The target is a glutathione-dependent peroxiredoxin from Gammaproteobacteria.

Target sequence: MTININDQFPSVTVTVIANGEIGTKESVDLLKDKKFLLVGVPGAFTPTCHGSHLPGYVENLSKFNKKDLNVIFISVNDPFVIQAWADASNANDIIMIADGNCNLTNELGLKMDGSAFGLGDRCKRFAMLIEDGKVTSIDIEEPGALEVSSAQYQLAKI

Starting minibinder sequence: MLSEEAREKMWAILKKLVERYRKNGIKLSLKELKEKMMELLSKHGYPPEDIEEAVIEFFLFKLV

Modelled complex:
């Protein structure tokens, strides 16, 4: 069941890549006191994620920051893949969650079953607004779409 | 290995299918979507091993 608008974000330990370093944090501590835009993707380095989705946020990061909206990416990948992806994308200024066991993705109800295509369990493409730990907006893409979760769309919305 | 020409033809068919499903609000699991893609290409006369390669590659390069 997908998380709803006005729900509290799940309280879980997350693996975080920030400024090129791998660490852990409690989601409640990561997401308190501020506004966050959580952007979910099917996988680091997949063509749309790597070629368009993340670059759009990198190019526009200062605009999000000016509006006090902190961008976080999440993908069902191990932290070493996420670290390499952030480096390759010049995205070390964007916080990323490596949800390698799919636990947070499952808690959110946003799992994509990519088993038929050799991906295993992955994360749907989405954008979720979180204000002081509460979900206030969620936009989920249909397969192959990059519209409602894009940097441009989310900027126009805020 | 599929020739580039055969891949392009099969992918054009698959793009139209995905666009039609999106336009009409049809929502499928990825497993069901794969099955429909394979069924459609089979009706166009492509051999099964070529079909599966084209469908998997289409998803990986065009849908994620």
């Amino acid at each position: 069941m997908t998380i709803n608008i006005n729900d509290q974000f799940p309280s879980v330990t997350v693996t975080v890549i920030a400024n090129g370093e791998i660490g852990t944090k409690e989601s409640v501590d990561l997401l308190k006191d501020k506004k966050f835009l959580l952007v979910g993707v099917p996988g680091a380095f997949t063509p749309t994620c790597h070629g368009s989705h993340l670059p759009g946020y990198v190019e526009n990061l200062s605009k999000f920051n000016k509006k006090d909206l902190n961008v976080i990416f999440i993908s069902v990948n191990d932290p070493f893949v996420i670290q390499a992806w952030a480096d390759a994308s010049n995205a070390n200024d964007i916080i990323m969650i490596a949800d390698g066991n799919c636990n947070l993705t499952n808690e959110l109800g946003l799992k994509m079953d990519g088993s038929a295509f050799g991906l295993g369990d992955r994360c749907k493409r989405f954008a979720m607004l979180i204000e002081d730990g509460k979900v206030t907006s969620i936009d989920i893409e249909e397969p192959g779409a990059l519209e409602v979760s894009s940097a441009q769309y989310q900027l126009a919305k805020i | 290995m599929l020739s580039e020409e055969a891949r392009e033809k099969m992918w054009a068919i698959l793009k139209k299918l995905v666009e039609r499903y999106r336009k009409n609000g049809i929502k499928l699991s990825l497993k069901e979507l794969k099955e429909k893609m394979m069924e459609l290409l089979s009706k166009h006369g492509y051999p099964p091993e070529d079909i599966e390669e084209a469908v998997i590659e289409f998803f990986l390069f065009k849908l994620v």

Nothing here is measured in a lab: every structure and outcome is a computed prediction.

What does Val64His do at the binder's C-terminus? The modelled interaction gets much weaker than with the parent sequence, meaning the best design so far. Val64 packs against the target's Pro42, Thr46 and Leu119, while its backbone hydrogen-bonds to Thr46, Thr48 and Arg125. Histidine yields no reliable binding pose, perhaps because a larger, polar ring fits this spot poorly.

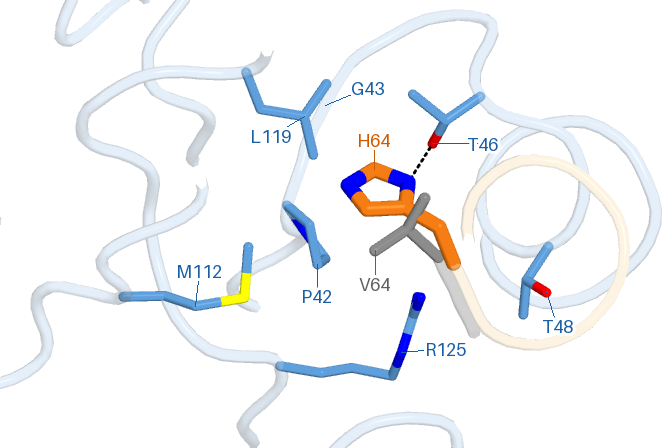
Val64His near target Pro42, Thr46, Leu119 and Arg125, with the old side chain gray, the new one orange and the target blue. In every panel, a dashed line is a polar contact in that particular model; the text follows the consensus of the predictions, so the two can differ.

How does Lys34Leu, in the binder's second helix, fare? It is predicted to be damaging. Lys34 hydrogen-bonds to the backbone of target Ala116 and lies against Phe117. Leucine's side chain cannot form that bond, which may contribute, although the model cannot place this variant with confidence.

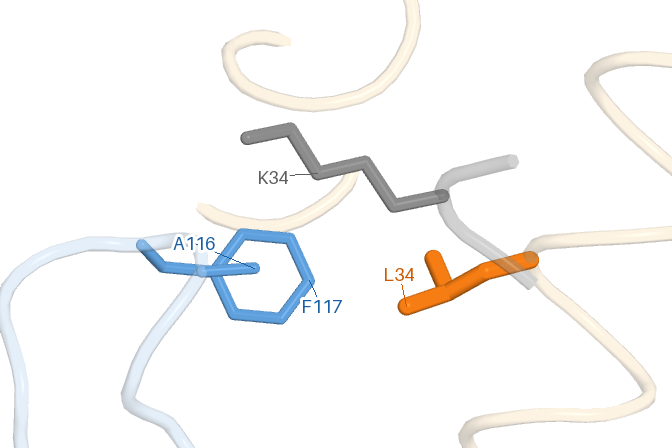
Lys34Leu beside target Ala116 and Phe117.

What follows from Phe59Glu in the third helix? The result is a large predicted loss. Phe59 rests on the target's Phe117 and Leu119, and the variant has no dependable pose. A charged carboxylate is probably a poor substitute for an aromatic ring on this hydrophobic patch.

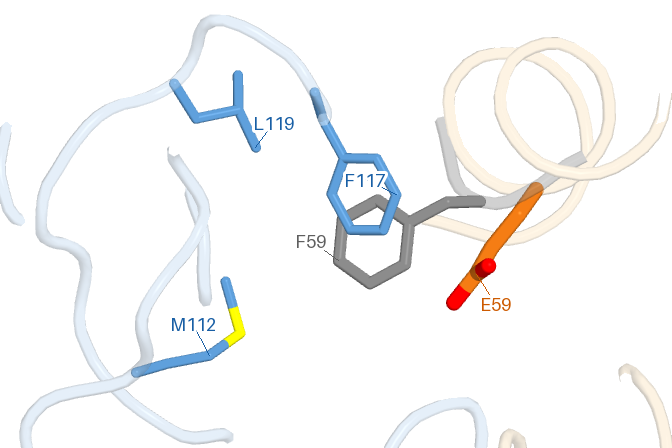
Phe59Glu with target Met112, Phe117 and Leu119.

How does Leu63Met, near the end of that helix, compare? It comes out ahead in the prediction and joins the parent sequence. Leucine touches target Gly144, whereas methionine reaches Pro143 too. Its longer, flexible side chain seems to cover this loop better.

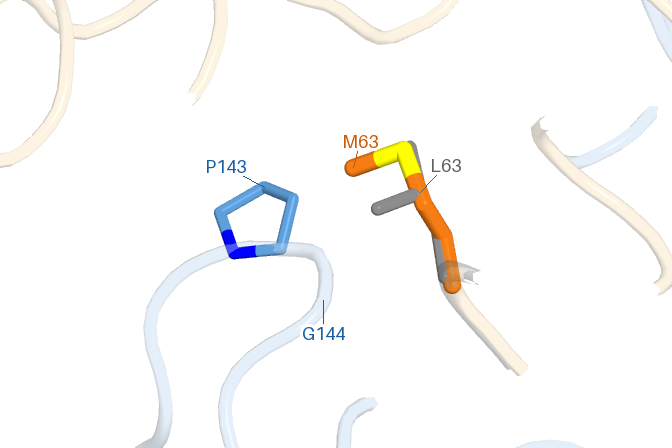
Leu63Met beside target Pro143 and Gly144.

What is the effect of Arg22Asn in the first helix? The modelled interaction gets stronger, and the mutation is kept. Asparagine preserves arginine's hydrogen bond to the backbone of target Pro143 and packs against Glu142 instead of Ala145. Binder Lys27 and Leu30 lose packing against Glu142 and Pro143, respectively, so the contacts do not readily explain the gain.

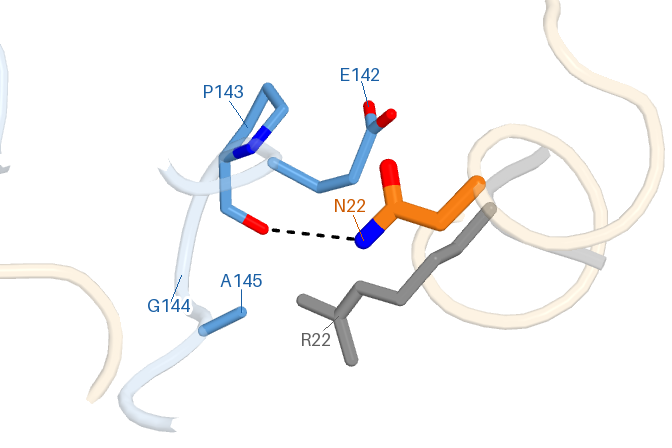
Arg22Asn along the target stretch from Glu142 to Ala145.

What happens with Asn22Ile + Leu30Phe + Val64Ile? This variant falls far behind in the prediction, and its placement is uncertain. Isoleucine removes the hydrogen-bonding amide at binder position 22. The other mutations enlarge Leu30, which touches target Met112, and the closely surrounded Val64. Any of the three could be responsible.

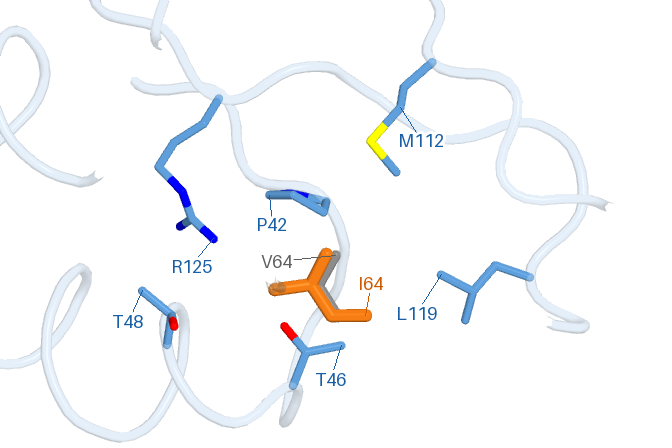
Val64Ile among target Pro42, Thr46, Thr48, Met112, Leu119 and Arg125.

Where does Leu30Ser + Lys31Ala, in the second helix, leave the design? It brings a predicted gain and becomes the parent sequence. Leu30 packs only on target Met112, but Ser30 nestles against the loop from Asp113 to Phe117, hydrogen-bonding to Asp113 and to the backbone of Ser115 and Ala116. Binder position 31 only grazes Ala116 either way.

Elsewhere, binder Phe59, Phe61 and Val64 gain packing on target Leu119, Pro47 and Met112, respectively, while Lys34 loses its bond to Ala116. The small, polar serine is the likelier contributor, though neither mutation is tested alone.

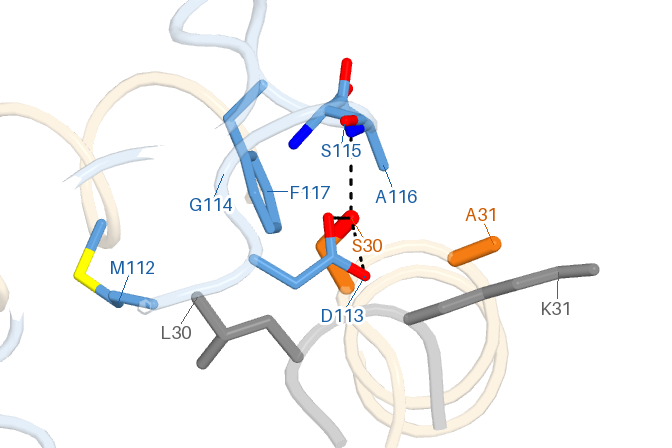
Leu30Ser + Lys31Ala beside the target segment from Met112 to Phe117.

Does Phe59Tyr change the picture? It is predicted to be tolerated, with essentially no change, so the parent sequence stays. Tyrosine keeps the contact with target Phe117 but gives up Leu119. Set beside the glutamate result, this suggests that the aromatic ring is what counts.

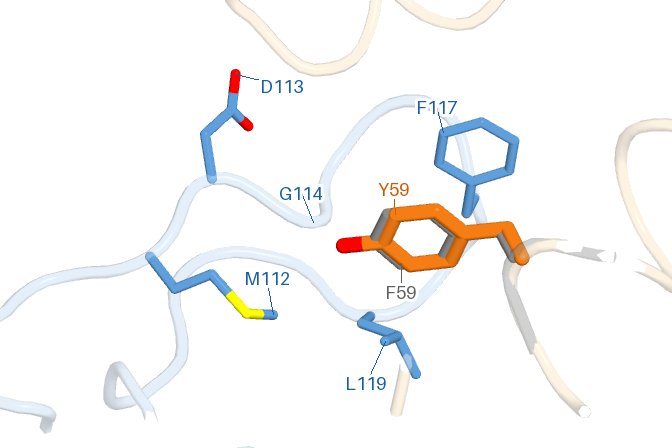
Phe59Tyr near target Met112, Phe117 and Leu119.

What comes of Met1Ser + Val55Ala + Phe61Met? The variant is superior in the prediction, and all three mutations carry forward. The binder's first residue makes no lasting contact in either form, and Met61 packs on target Pro47 as phenylalanine does. In the third helix, Ala55 only brushes target Phe117, where valine packs against it, and neighboring Ile56 now meets that ring. The smaller residue may let the helix settle differently, but the credit cannot be divided.

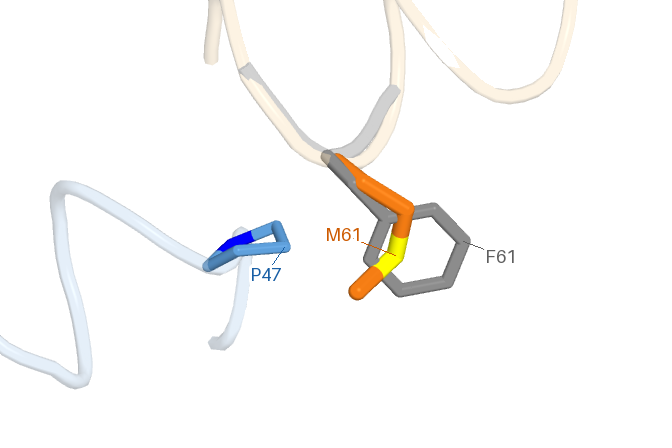
Phe61Met beside target Pro47.

How does the design respond to Ser30Lys + Ala55Val? The modelled interaction weakens sharply. Lys30 touches target Met112, Asp113 and Phe117 but makes none of serine's hydrogen bonds, while Val55 only skims Phe117. Binder Ile56 also loses Phe117, and Val64 loses Met112. The missing bonds are a plausible cause, though the valine may share the blame.

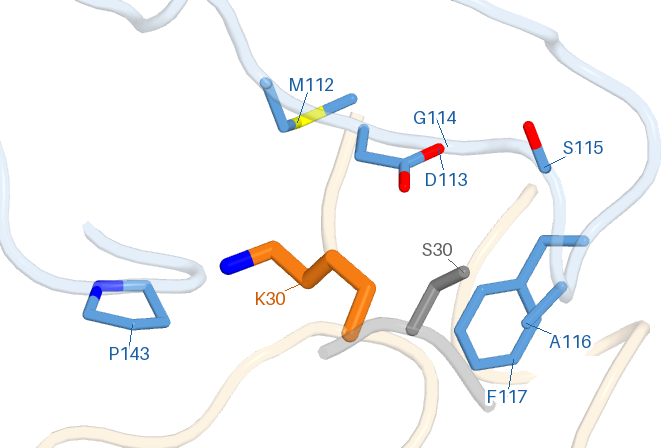
Ser30Lys by the target's Met112 to Phe117 segment and Pro143.

What about Met61Trp in the third helix? The prediction is about level, and Met61 is retained. Both side chains pack on target Pro47, as phenylalanine does earlier. This position appears to accept several large hydrophobic residues without rewarding extra bulk.

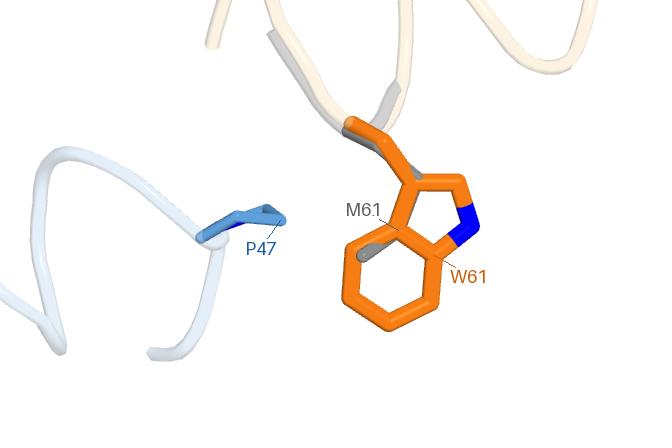
Met61Trp next to target Pro47.

What does Leu33Val do in the second helix? It is inferior to the parent sequence in the prediction. Leu33 has only a glancing contact with target Phe117, valine has no consistent one, and binder Ile56 loses its packing on the same ring. Leucine may support the surrounding binder structure better than valine, which is shorter and less suited to helices.

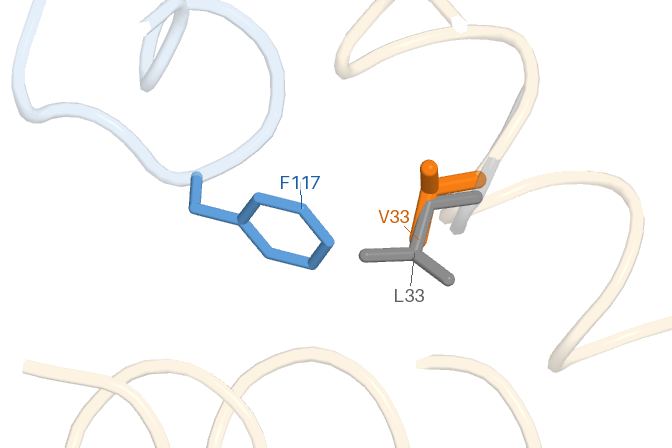
Leu33Val near target Phe117.

How does Lys34Glu + Leu60Met turn out? The pair is predicted to be severely damaging. Glu34 still packs on target Ala116 and Phe117, and Met60, in the third helix, still meets Leu119. Only binder Ile56's contact with Phe117 disappears, which hardly explains so large a drop. The charge reversal could matter, but it is not isolated.

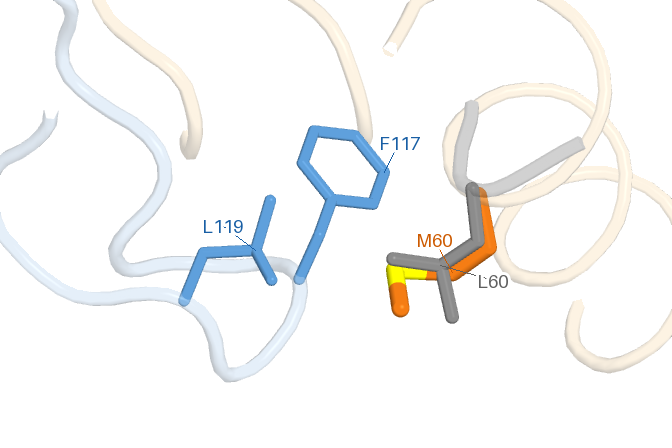
Leu60Met with target Phe117 and Leu119.

What results from Lys27Ile + Phe59Gln? The predicted loss is large. Isoleucine removes the salt bridge from the binder's Lys27 loop to target Glu142, and Gln59 keeps Phe117 but loses Leu119. Contacts also rearrange: binder Ser30 stops packing on Ala116, and Lys34 leaves Phe117 as Leu60 and Val64 reach it. Since Tyr59 loses Leu119 without penalty, the missing ring or salt bridge is a likelier explanation.

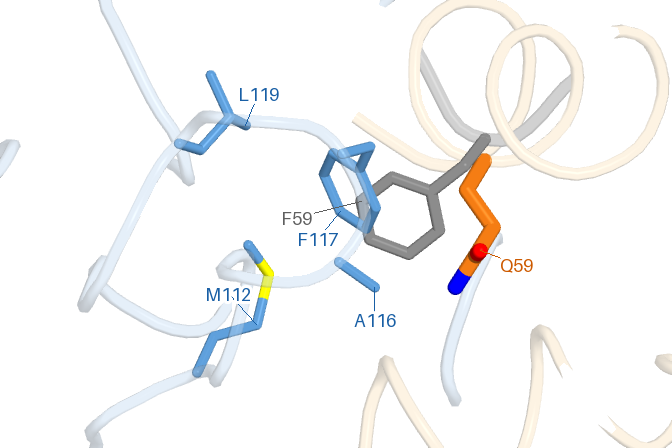
Phe59Gln near target Met112, Ala116, Phe117 and Leu119.

How does Ser29Ala + Ser30Pro + Met37Phe, in and just before the second helix, perform? It comes out well behind in the prediction. Pro30 touches target Asp113 and Phe117, but it has neither a hydroxyl nor a backbone NH, and serine's hydrogen bonds vanish. Binder positions 29 and 37 lose faint contacts with Asp113 and Phe117, respectively, and Val64 loses Met112. Lys34 regains its bond to Ala116, evidently without compensating. Proline is the leading suspect among the three.

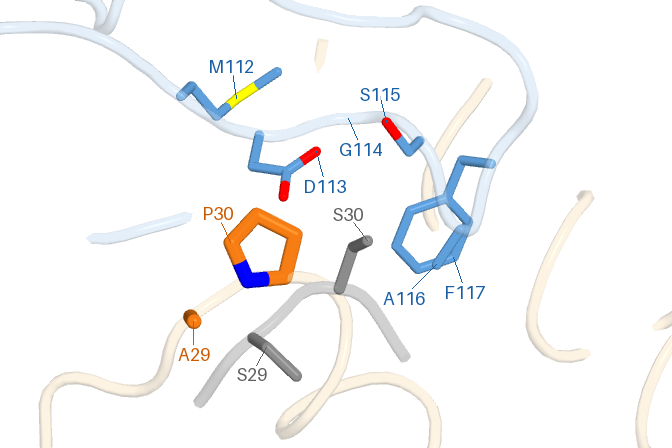
Ser29Ala + Ser30Pro along the target segment from Met112 to Phe117.

What does Ala55Phe do by itself? The modelled interaction becomes far weaker. Ala55 sits at the edge of target Phe117, and phenylalanine leaves the complex without a trustworthy pose. There is probably too little room for a ring here, consistent with alanine's presence in the earlier gain.

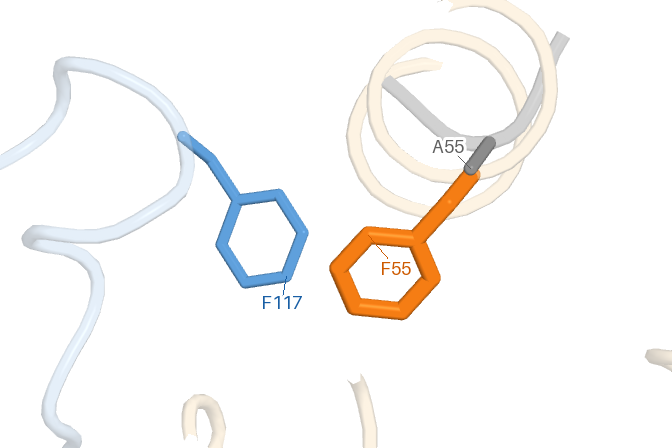
Ala55Phe beside target Phe117.

What is the outcome of Asn22Thr + Ser30Asp + Leu60Ile? The combination is markedly inferior in the prediction. Thr22 still touches target Glu142 but loses the bond to Pro143. Asp30 makes none of serine's hydrogen bonds and brings a negative charge beside target Asp113. Ile60 loses Leu119 and only brushes Pro47 and Phe117. Although binder Lys34 recovers its bond to Ala116, three contact sites suffer together, so no single cause stands out.

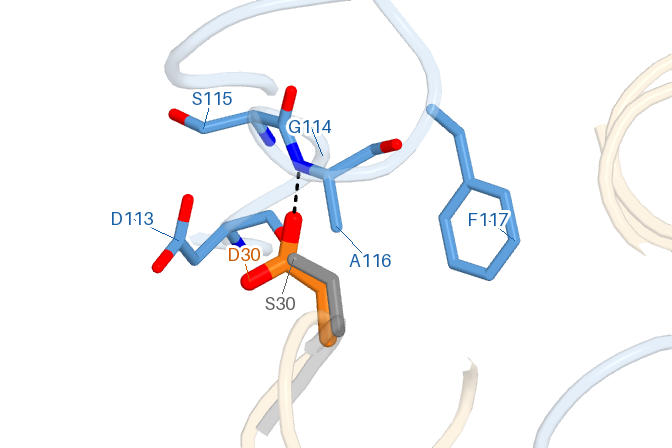
Ser30Asp by the target loop from Asp113 to Phe117.

How does Ser30Arg + Ile56Tyr compare? It produces a large predicted loss, and the binder shifts on the target. Arg30 packs on target Ala116 and Phe117 without serine's hydrogen bonds, and Tyr56 loses isoleucine's contact with Phe117. Binder Leu60 picks up Phe117, but Asn22 loses both Glu142 and Pro143, and Lys34 loses Ala116. Either bulkier side chain might be displacing the binder.

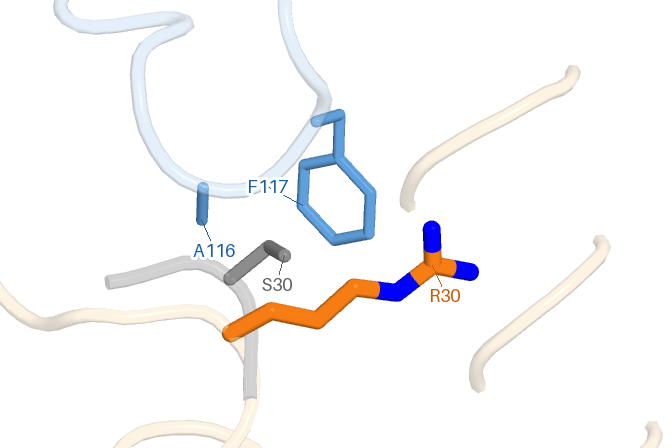
Ser30Arg near target Ala116 and Phe117, with the old binder laid onto the new pose.

The best design overall carries Met1Ser + Arg22Asn + Leu30Ser + Lys31Ala + Val55Ala + Phe61Met + Leu63Met. It comes out far ahead of the starting design in the prediction, and its interface is modelled with confidence.

Final sequence: SLSEEAREKMWAILKKLVERYNKNGIKLSSAELKEKMMELLSKHGYPPEDIEEAAIEFFLMKMV

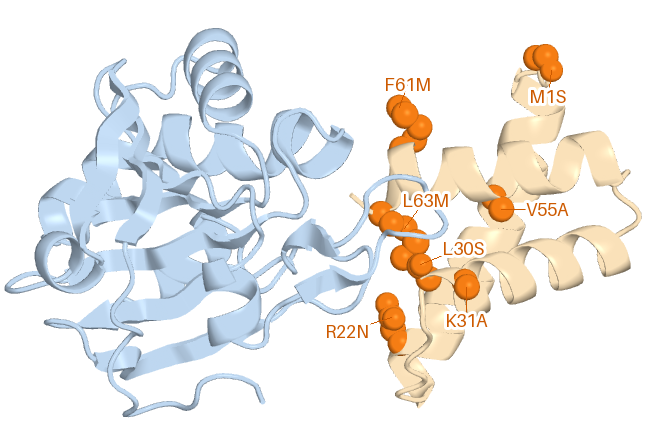
The whole final complex, with the target pale blue, the binder pale orange and side chains that differ from the start as orange spheres.

Against this target, the predictions favor hydrophobic cover for Phe117 and Leu119, supplied by binder Ile56, Leu60 and an aromatic residue at 59, with Leu33 and a small Ala55 alongside. They favor a compact Val64 against target Pro42, Thr46, Met112 and Leu119, its backbone bonded to Thr46 and Arg125. Binder Met63 suits target Pro143 and Gly144, and a large hydrophobic residue at 61 suits Pro47.

Around that patch, the favored binder residues are polar: Ser30 bonding into the target's Asp113 to Ala116 loop, Asn22 bonding to the Pro143 backbone, Lys27 pairing with Glu142, and Lys34 lying along Ala116 and Phe117. Single mutations argue against histidine at binder position 64, glutamate at 59, phenylalanine at 55, leucine at 34 and valine at 33. Large, charged or proline replacements for Ser30 also look best avoided, although each is tested only alongside other mutations.